Antibody Fv against a Trm112 family protein from Nitrosarchaeum sp.: side-chain replacements at the interface

The most distinctive residue of this site is an isoleucine in the middle of an exposed loop, with oily neighbours on both sides and glutamates close by. A binder here has to cover grease and answer negative charge at once. The target is a Trm112 family protein from Nitrosarchaeum sp., and the sequence shown may be only one domain of it.

Target sequence: MNKTLIDILACPIDKNHPLELYEIKEKNNVVSEGVLFCPKCSRFYPIIEEIPIMLPDELRNKEQEIEFLTNNKRNLPEKIITMANPWHL

The binder is an antibody Fv, with heavy chain HC and light chain LC. Residues are numbered sequentially along each chain as shown, not by an antibody scheme.

Starting design: VH: EVQLVESGGGLVQPGGSLRLSCAASGFTDSYLDFHWVRQAPGKGLEWVASIYTSYDITSYADSVKGRFTISADTSKNTAYLQMNSLRAEDTAVYYCARPDLNSDYIDKTFVFFHYWGQGTLVTVSS VL: DIQMTQSPSSLSASVGDRVTITCRASQSIGRALAWYQQKPGKAPKLLIYSGKTLQSGVPSRFSGSRSGTDFTLTISSLQPEDFATYYCQQGLFFVPITFGQGTKVEIK

The two are predicted to dock like this:
Amino acid sequence: MNKTLIDILACPIDKNHPLELYEIKEKNNVVSEGVLFCPKCSRFYPIIEEIPIMLPDELRNKEQEIEFLTNNKRNLPEKIITMANPWHL
Amino acid sequence: EVQLVESGGGLVQPGGSLRLSCAASGFTDSYLDFHWVRQAPGKGLEWVASIYTSYDITSYADSVKGRFTISADTSKNTAYLQMNSLRAEDTAVYYCARPDLNSDYIDKTFVFFHYWGQGTLVTVSS
Amino acid sequence: DIQMTQSPSSLSASVGDRVTITCRASQSIGRALAWYQQKPGKAPKLLIYSGKTLQSGVPSRFSGSRSGTDFTLTISSLQPEDFATYYCQQGLFFVPITFGQGTKVEIK
């Protein structure tokens, strides 16, 4: 994800803008892994393979996103890891 | 069995208006996203507008923003493109297009056009 | 906006030739890229999506690849029905959708 996209991205559920960006991996100013977080509804949206997963809850994959949180537990704040919607650790 | 059928194209004077329709049939999913892509004679493809009905979101190309309005009637599986203040550069074949949402998890975030209509010609001329 | 720079603008080739068309994104799009074929008077047809995934019913002589922001469509052995115009398209959600300028493939 190019960081300049944060200026136009909004929560797909409540349209809140701006979203909070938490970087896990970056290469050449591109976020390859990270999280977009909506402070209004507390939803997290993983960034995987440079792509922000900006989907409604019913189209998301819980098993894969729980694995993502587990693998990145040390790199993300507690409000995401243990408290975020639609699911957390 | 999936079909997209555009209608409403024609000849119009500069400053005039037209409303295009896209009727969808044979789709099994509940997420009815519609996209308009146009092609001027002898030119390339240009995205015009999108409606994402599940998110209640519309998006427009800068070249049409403020003049065109996309809408949908999900009960009729139909999208509309209201085109106002038409200009000569709006002359094109207008295609309705739609992604297939049966993709893998990450791929559902992408907007690709698996399905296209036949196109409807809009000519803006004095 | 994300600009898609496609090259070449046209090429001439013979049946059986290996054809390569390139597309560069002005910024990272991950694998959010599709390739289309369009014949005169017809709507575009999806060939490849997500950078390299072949659409159902598309012949295996078509392939896609990615290196960073550089994407390539390859036709391994050009057939008579492959003379057409080809477009790339970036498909990131929530950003303006953009196409490459097109590549016309003509018979030599």

The isoleucine is target Ile53. Around it lie Ile51, Met54 and Leu55, with Pro12 and Pro56 nearby and Glu49, Glu50, Glu58 and Glu65 supplying the charge. Structures and outcomes alike are computed, not measured: each effect on binding is read from how a structure prediction model scores the interface. The starting design serves as the first running best, and each variant is built on the running best of its moment.

The first variant has tyrosine in place of HC Phe110, in CDR-H3. It scores below the running best. Phe110 lies against target Ile51, and so does the new tyrosine, but HC Ile106 loses its own contact with Ile51 and LC Gln27 loses Asn2. A likely reason is that the added hydroxyl is a poor match for an oily isoleucine. The starting design stands.

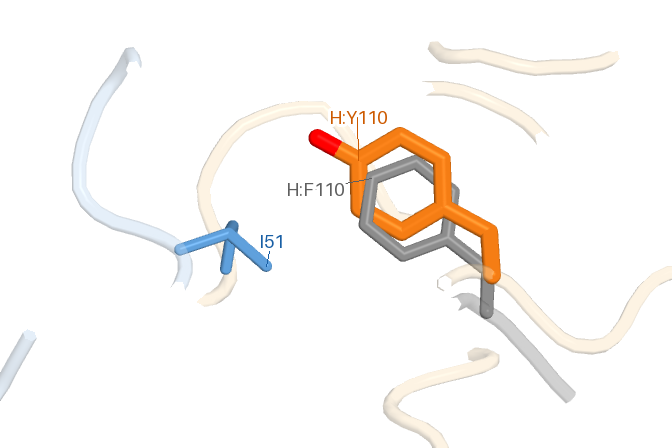
Tyrosine (orange) in place of HC Phe110 (gray), with target Ile51 in blue. These views use one predicted model apiece and draw its polar contacts as dashes; the description keeps to bonds found in a majority of the models.

The next variant combines tyrosine in place of HC Phe110, LC Gln27 (CDR-L1) and LC Leu92 (CDR-L3). It comes out behind in the prediction, and the starting design is kept. The binder shifts on the target. LC Tyr27 now meets Thr4 and Leu5 instead of Asn2, and LC Tyr92 rests on Leu5 and Pro52, where leucine only grazed Leu5 and Ile51. Meanwhile HC Tyr31 loses Glu58, HC Tyr55 loses Pro12 and HC Ile106 loses Ile48. The new light-chain contacts perhaps cost too much on the heavy chain, though the three replacements cannot be separated.

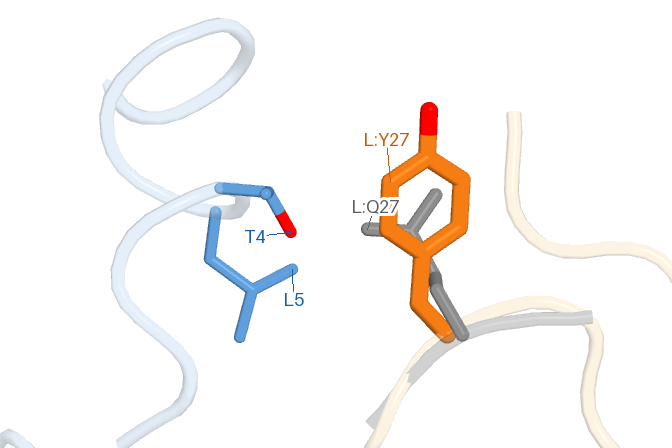
Tyrosine in place of LC Gln27, near target Thr4 and Leu5, with the old binder laid onto the new pose.

Three heavy-chain replacements follow: phenylalanine in place of Tyr55 (CDR-H2), arginine in place of Tyr105 and glycine in place of Lys108 (both CDR-H3). Together they are predicted to destabilize the complex severely, so nothing is carried forward. In the starting design Tyr55 lies against Pro12 and Pro56, Lys108 against Leu55, and Tyr105 covers Ile53, Leu55, Arg60, Asn61 and Gln64 while hydrogen-bonding to Glu65. For the variant, the model finds no binding arrangement it trusts, so there are no new contacts to interpret. Arginine might be expected to suit Glu65, but it would also bring charge to oily residues and to the target's own Arg60.

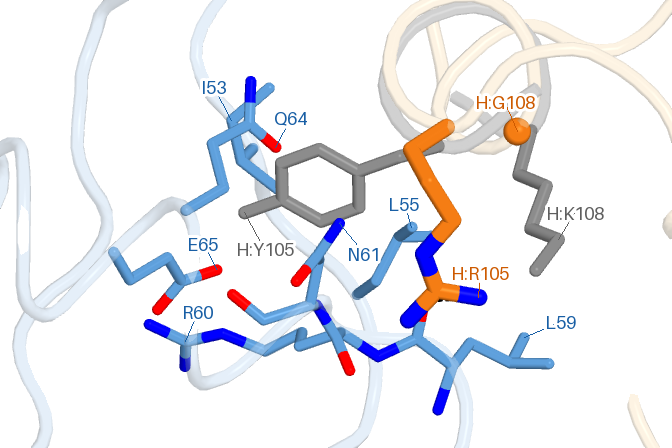
Arginine in place of HC Tyr105 and glycine in place of HC Lys108, with target Ile53, Leu55, Leu59, Arg60, Asn61, Gln64 and Glu65.

Another variant keeps HC Lys108 but again has phenylalanine in place of HC Tyr55 and arginine in place of HC Tyr105, now with valine in place of HC Tyr31 (CDR-H1). It, too, scores far below the running best, which does not change. Tyr31 starts out hydrogen-bonded to Glu58 and resting on Leu59; valine cannot make that hydrogen bond through its side chain. Once more no trustworthy arrangement emerges. The loss of Lys108 is therefore not needed for such a failure, but the shared replacements at 55 and 105 remain untangled.

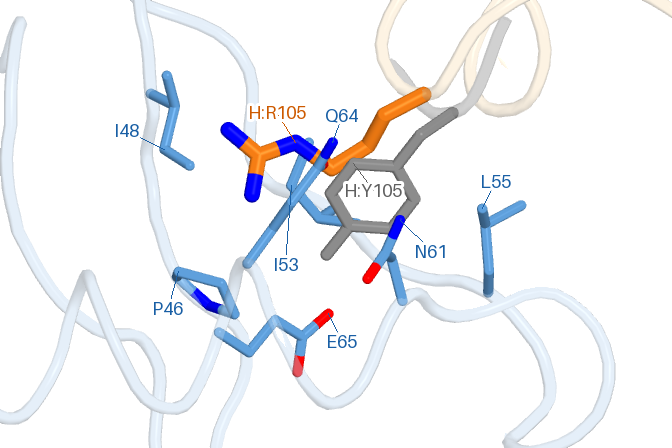
Arginine in place of HC Tyr105, with target Pro46, Ile48, Ile53, Leu55, Asn61, Gln64 and Glu65.

Serine in place of HC Tyr31, serine in place of HC Thr109 (CDR-H3) and isoleucine in place of LC Val95 (CDR-L3) make up the next variant. It is predicted to be neutral, and the starting design stays. HC Ser31 and LC Ile95 hold no lasting target contact, although valine had met Ile8. HC Ser109 only skims the loop from Ile51 to Leu55, where threonine had rested on Ile53 and Leu55. LC Ser28 gains a hydrogen bond from its backbone to Asn2, while HC Tyr55 loses Pro12 and HC Ile106 loses Ile51. These contacts do not explain why the score holds.

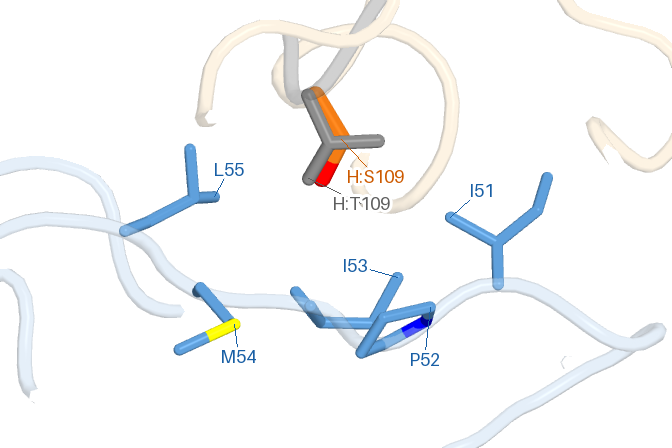
Serine in place of HC Thr109, with target Ile51, Pro52, Ile53, Met54 and Leu55.

Now histidine replaces HC Tyr55, serine replaces HC Thr109 and tryptophan replaces LC Arg31 (CDR-L1). The combination is predicted to be strongly deleterious and is dropped. The model again offers no dependable arrangement. LC Arg31 forms a salt bridge with Glu49 in the starting design, and uncharged tryptophan cannot replace it, which may contribute; the histidine is an equally open suspect.

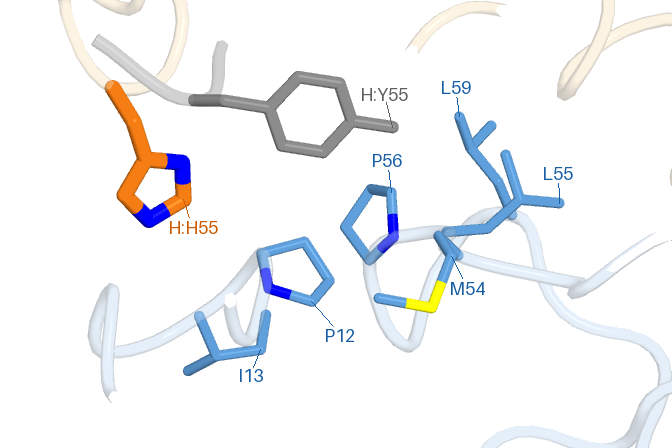
Histidine in place of HC Tyr55, laid onto the earlier design's pose, with target Pro12, Ile13, Met54, Leu55, Pro56 and Leu59.

Two neighbours in CDR-L3 change next: leucine in place of LC Phe93 and isoleucine in place of LC Val95. This variant comes out ahead in the prediction and becomes the running best, carrying both replacements. Leu93 lightly touches Leu9, Met54 and Leu55, where phenylalanine reached only Met54. Ile95 rests on Leu5 as well as Ile8. HC Tyr55 also gains a backbone hydrogen bond to Lys15, while HC Tyr31 loses its packing against Glu58. The slightly larger isoleucine plausibly fills the oily patch better, but the pair is not separated.

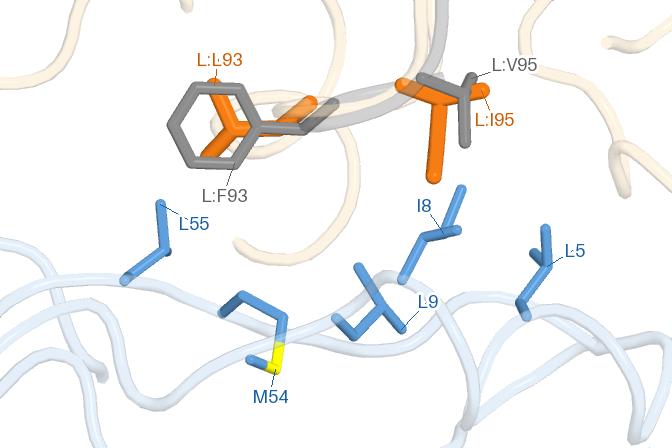
Isoleucine in place of LC Val95 and leucine in place of LC Phe93, with target Leu5, Ile8, Leu9, Met54 and Leu55.

A single replacement follows, tryptophan in place of HC Tyr105. It scores level with the running best, which is retained. Tryptophan gives up the hydrogen bond to Glu65 and the contact with Arg60, but it still covers Ile53, Asn61, Gln64 and Glu65 and adds Ile48. The side chain of HC Tyr55 also gains a hydrogen bond to the backbone of Met54. Broader aromatic cover may offset the lost hydrogen bond.

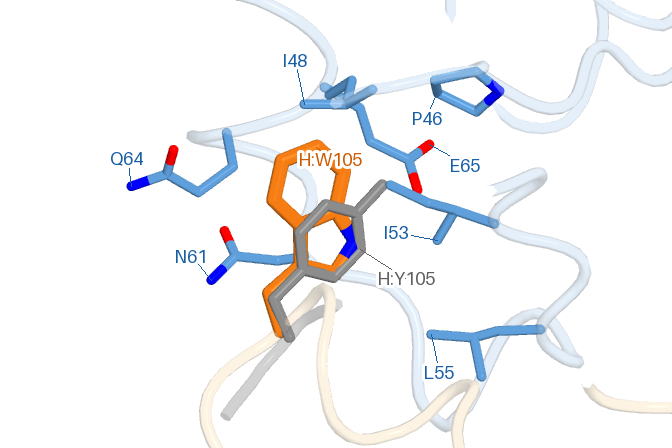
Tryptophan in place of HC Tyr105, with target Pro46, Ile48, Ile53, Leu55, Asn61, Gln64 and Glu65.

Alanine in place of HC Thr109 is also tested alone. It is predicted to stabilize the complex, and it joins the running best. Alanine keeps Ile53 but not Leu55; HC Ile57 picks up Pro12, and HC Ile106 lets go of Ile51. The contact list alone would not forecast a gain. One inference is that a small, nonpolar side chain suits this oily loop better than one with a hydroxyl.

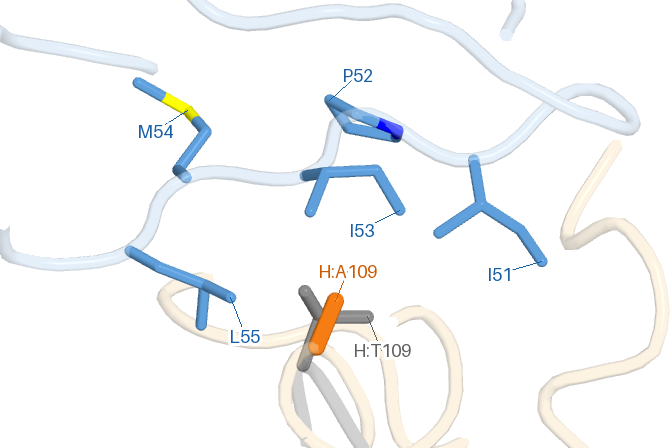
Alanine in place of HC Thr109, with target Ile51, Pro52, Ile53, Met54 and Leu55.

The following variant has phenylalanine in place of HC Tyr31, alanine in place of LC Ile29 and phenylalanine in place of LC Arg31. It falls far behind in the prediction and is set aside. HC Phe31 actually rests on Glu58 and Leu59, where tyrosine only grazed Glu58, and LC Ala29 touches Ile51 as lightly as isoleucine did. LC Phe31, however, exchanges the salt bridge with Glu49 for a faint touch on Ile51, and HC Lys108 loses a hydrogen bond to the backbone of Leu59. The lost charge pairing is the likeliest culprit, though not an isolated one.

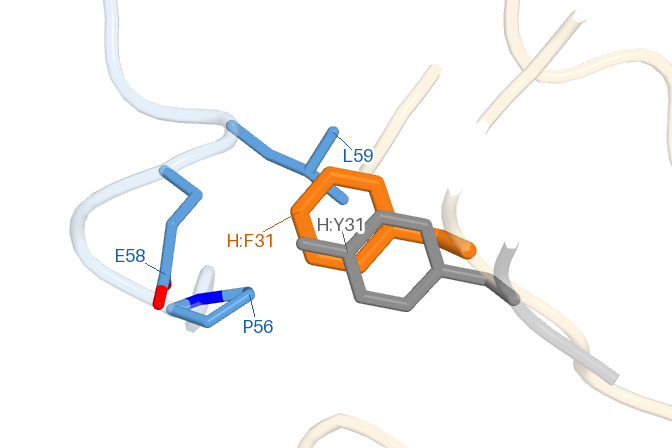
Phenylalanine in place of HC Tyr31, with target Pro56, Glu58 and Leu59.

Phenylalanine then takes the place of both HC Tyr105 and LC Ile95. The pair is predicted to be highly deleterious, leaving the running best as it was. LC Phe95 meets the same Leu5 and Leu9 as isoleucine. HC Phe105 gains Ile48 but loses Arg60, Asn61 and all contact with Glu65, including the hydrogen bond. Loss of polar character beside Glu65 is a reasonable suspect, since tryptophan at 105 at least kept contact there, but a poor fit of the bulkier LC residue is not excluded.

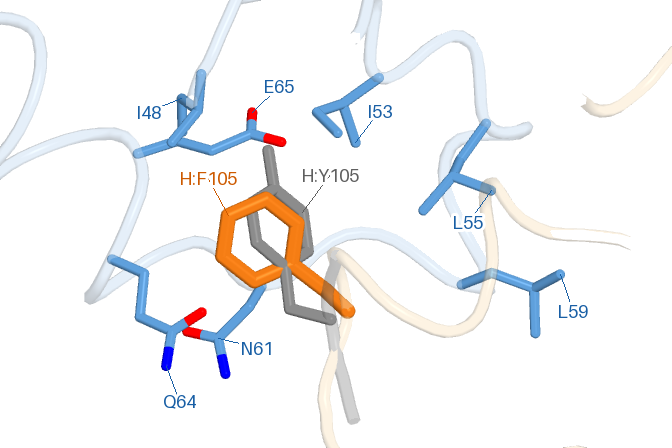
Phenylalanine in place of HC Tyr105, with target Ile48, Ile53, Leu55, Leu59, Asn61, Gln64 and Glu65.

Alanine in place of HC Tyr31 and proline in place of HC Phe110 come together next. The variant scores below the running best and is not adopted. Ala31 reaches nothing steadily, while Pro110 still meets Ile51. HC Ser54 gains Pro56, the side chain of HC Tyr55 gains a hydrogen bond to the backbone of Leu55, and LC Leu93 settles on Met54. Against that, HC Ile106 loses Ile53, HC Lys108 loses its hydrogen bond to Leu59, and LC Leu92 loses Ile51. Proline's rigidity may disturb the loop, but the alanine could matter too.

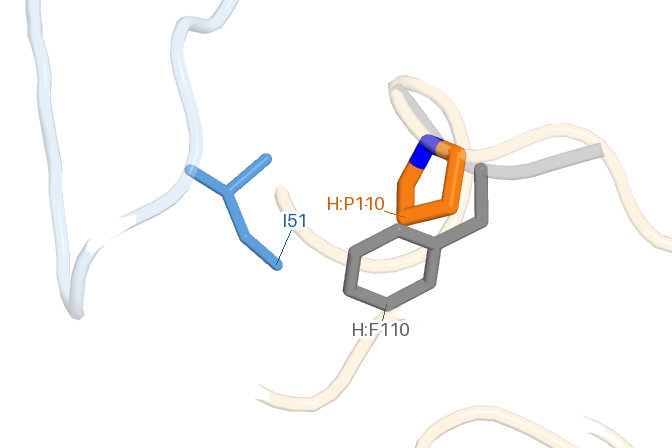
Proline in place of HC Phe110, with target Ile51.

The next trio is tyrosine in place of HC Ser54 (CDR-H2), serine in place of HC Asn102 and leucine in place of HC Phe110 (both CDR-H3). It is predicted to be beneficial, and all three replacements are carried forward. Ser54 had no steady contact; Tyr54 rests on Pro56 and hydrogen-bonds to Glu58. Position 102 touches nothing before or after. Leu110 keeps Ile51, HC Ile106 regains Ile51, HC Ala109 regains Leu55 and LC Leu93 meets Met54, while LC Leu92 loses Ile51. Tyr54 offers the clearest new chemistry, a ring for proline and a hydroxyl for glutamate, yet the gain belongs to the trio.

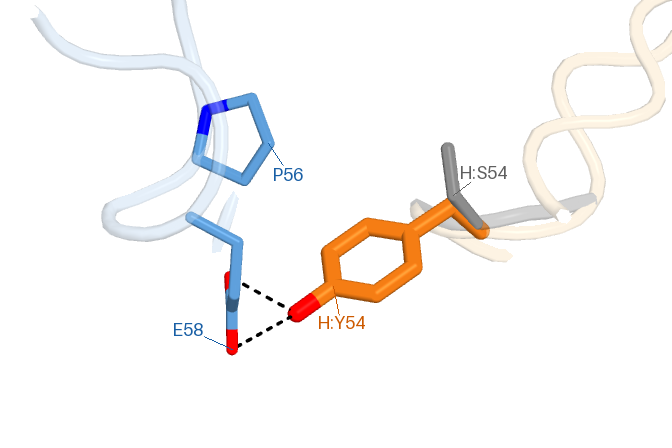
Tyrosine in place of HC Ser54, with target Pro56 and Glu58.

Proline in place of HC Leu110, asparagine in place of LC Ser28 (CDR-L1) and tryptophan in place of LC Arg31 form another combination. It is predicted to destabilize the complex by a wide margin, and the running best holds. Pro110 leaves Ile51 for Leu55 and Leu59. LC Asn28 gives up Val30 and a hydrogen bond to Glu50 for Gln64, and LC Trp31 exchanges the salt bridge with Glu49 for contacts with Leu59, including a backbone-to-backbone hydrogen bond. HC Tyr105 also loses its hydrogen bond to Glu65. Leaving the acidic residues unanswered is a plausible cost, shared among three replacements.

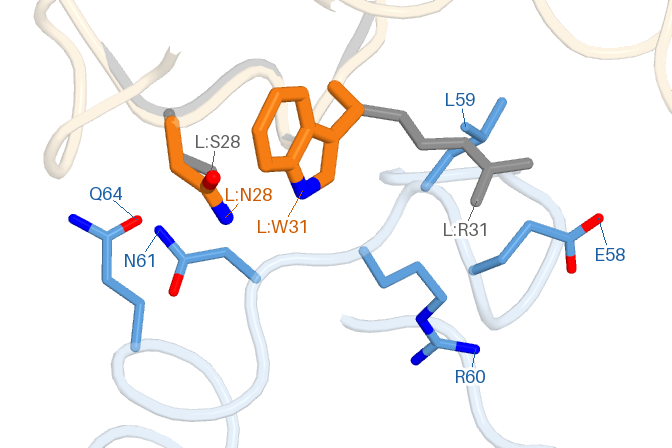
Asparagine in place of LC Ser28 and tryptophan in place of LC Arg31, with the old binder laid onto the new pose and target Glu58, Leu59, Arg60, Asn61 and Gln64.

Threonine in place of HC Ile57 (CDR-H2) is paired with isoleucine in place of LC Leu92. The result is practically level with the running best, so neither is kept. Thr57 merely brushes Lys15, where isoleucine rested on Pro12 and Lys15. LC Ile92 lies on Ile51 and Pro52, which leucine only grazed. HC Ala109 loses Leu55 and LC Leu93 loses Met54. Gains and losses may simply cancel.

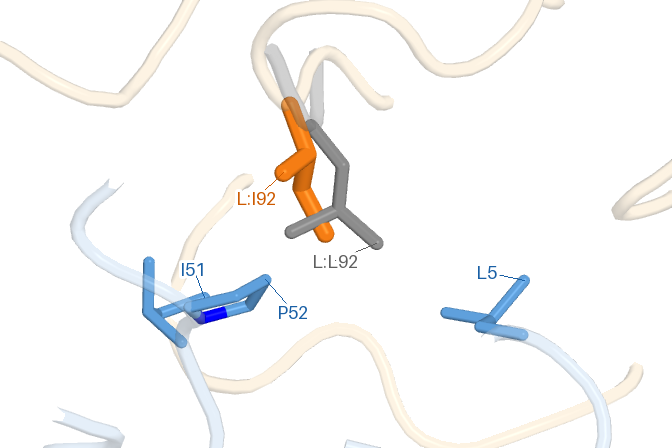
Isoleucine in place of LC Leu92, with target Leu5, Ile51 and Pro52.

Histidine in place of HC Tyr31 accompanies aspartate in place of HC Tyr55. This variant is predicted to be neutral, and the running best remains. His31 loses Leu59. Asp55 keeps the backbone hydrogen bond to Lys15 and the contact with Pro56, but loses Pro12 and the side-chain hydrogen bond to the backbone of Met54. HC Tyr54 moves from its hydrogen bond with Glu58 to packing on Leu59, LC Leu92 gains Ile51, and HC Tyr105 loses Arg60. An acidic side chain near Lys15 may be easy to accommodate.

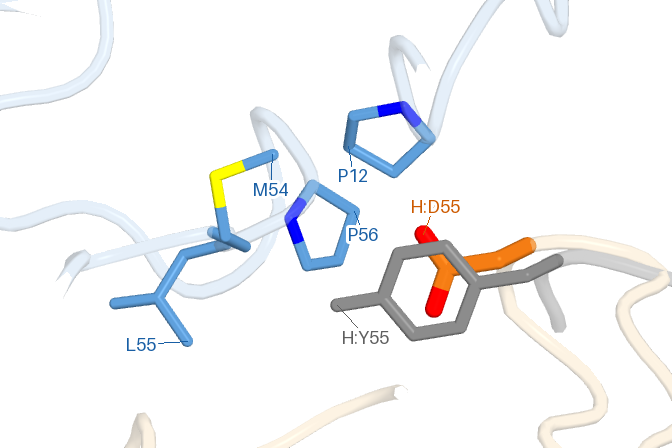
Aspartate in place of HC Tyr55, with target Pro12, Met54, Leu55 and Pro56.

The overall best is therefore the variant that introduced HC Tyr54, Ser102 and Leu110 on top of HC Ala109, LC Leu93 and LC Ile95. It scores far above the starting design in the prediction, and its modelled interface is confident.

Final design: VH: EVQLVESGGGLVQPGGSLRLSCAASGFTDSYLDFHWVRQAPGKGLEWVASIYTYYDITSYADSVKGRFTISADTSKNTAYLQMNSLRAEDTAVYYCARPDLSSDYIDKALVFFHYWGQGTLVTVSS VL: DIQMTQSPSSLSASVGDRVTITCRASQSIGRALAWYQQKPGKAPKLLIYSGKTLQSGVPSRFSGSRSGTDFTLTISSLQPEDFATYYCQQGLLFIPITFGQGTKVEIK

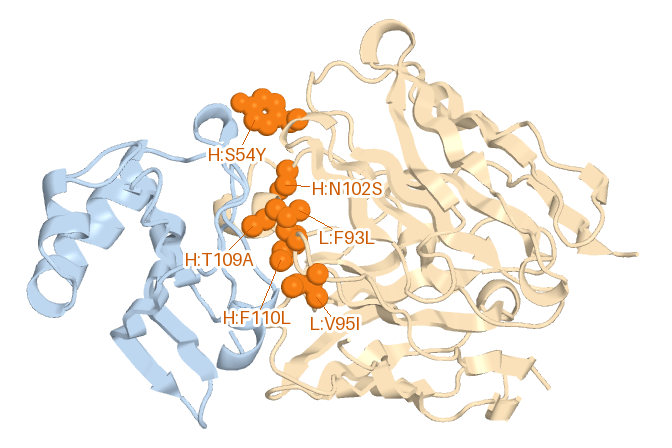
The whole final complex, target pale blue and binder pale orange, with the side chains that differ from the start as orange spheres.

What the predictions favor for this target is an oily core with polar groups placed at its acidic edge. HC 105 carries much of the interface and wants a large aromatic that keeps contact with Glu65: tyrosine or, equally well, tryptophan. Both variants with arginine there fail, as does the one with phenylalanine, though always in company. Against the loop from Ile51 to Leu55, HC 109 favors small, nonpolar alanine, the clearest single gain. At HC 110, leucine belongs to a successful trio; tyrosine is unfavorable even alone, and proline appears only in losing combinations.

On the light chain, Arg31 is best left to pair with Glu49, since every variant that puts an aromatic there fares far worse, though never as a lone replacement. Ser28 and Arg66 both answer Glu50 and are sensible to keep; Arg66 is untested. Leucine at LC 93 and isoleucine at LC 95 suit the patch around Leu5, Ile8, Leu9 and Met54, with credit shared between them. Tyrosine at HC 54 is worth keeping for Pro56 and Glu58, with the same caution.

Other positions look more forgiving. HC 31 takes serine or histidine, and HC 57 takes threonine, in variants that score level. HC 55 takes aspartate in one such variant, yet those with phenylalanine or histidine there collapse alongside other replacements, so it calls for care. The main things to avoid are uncharged side chains in place of the arginine facing Glu49, and hydroxyls or rigid proline where HC 110 meets Ile51.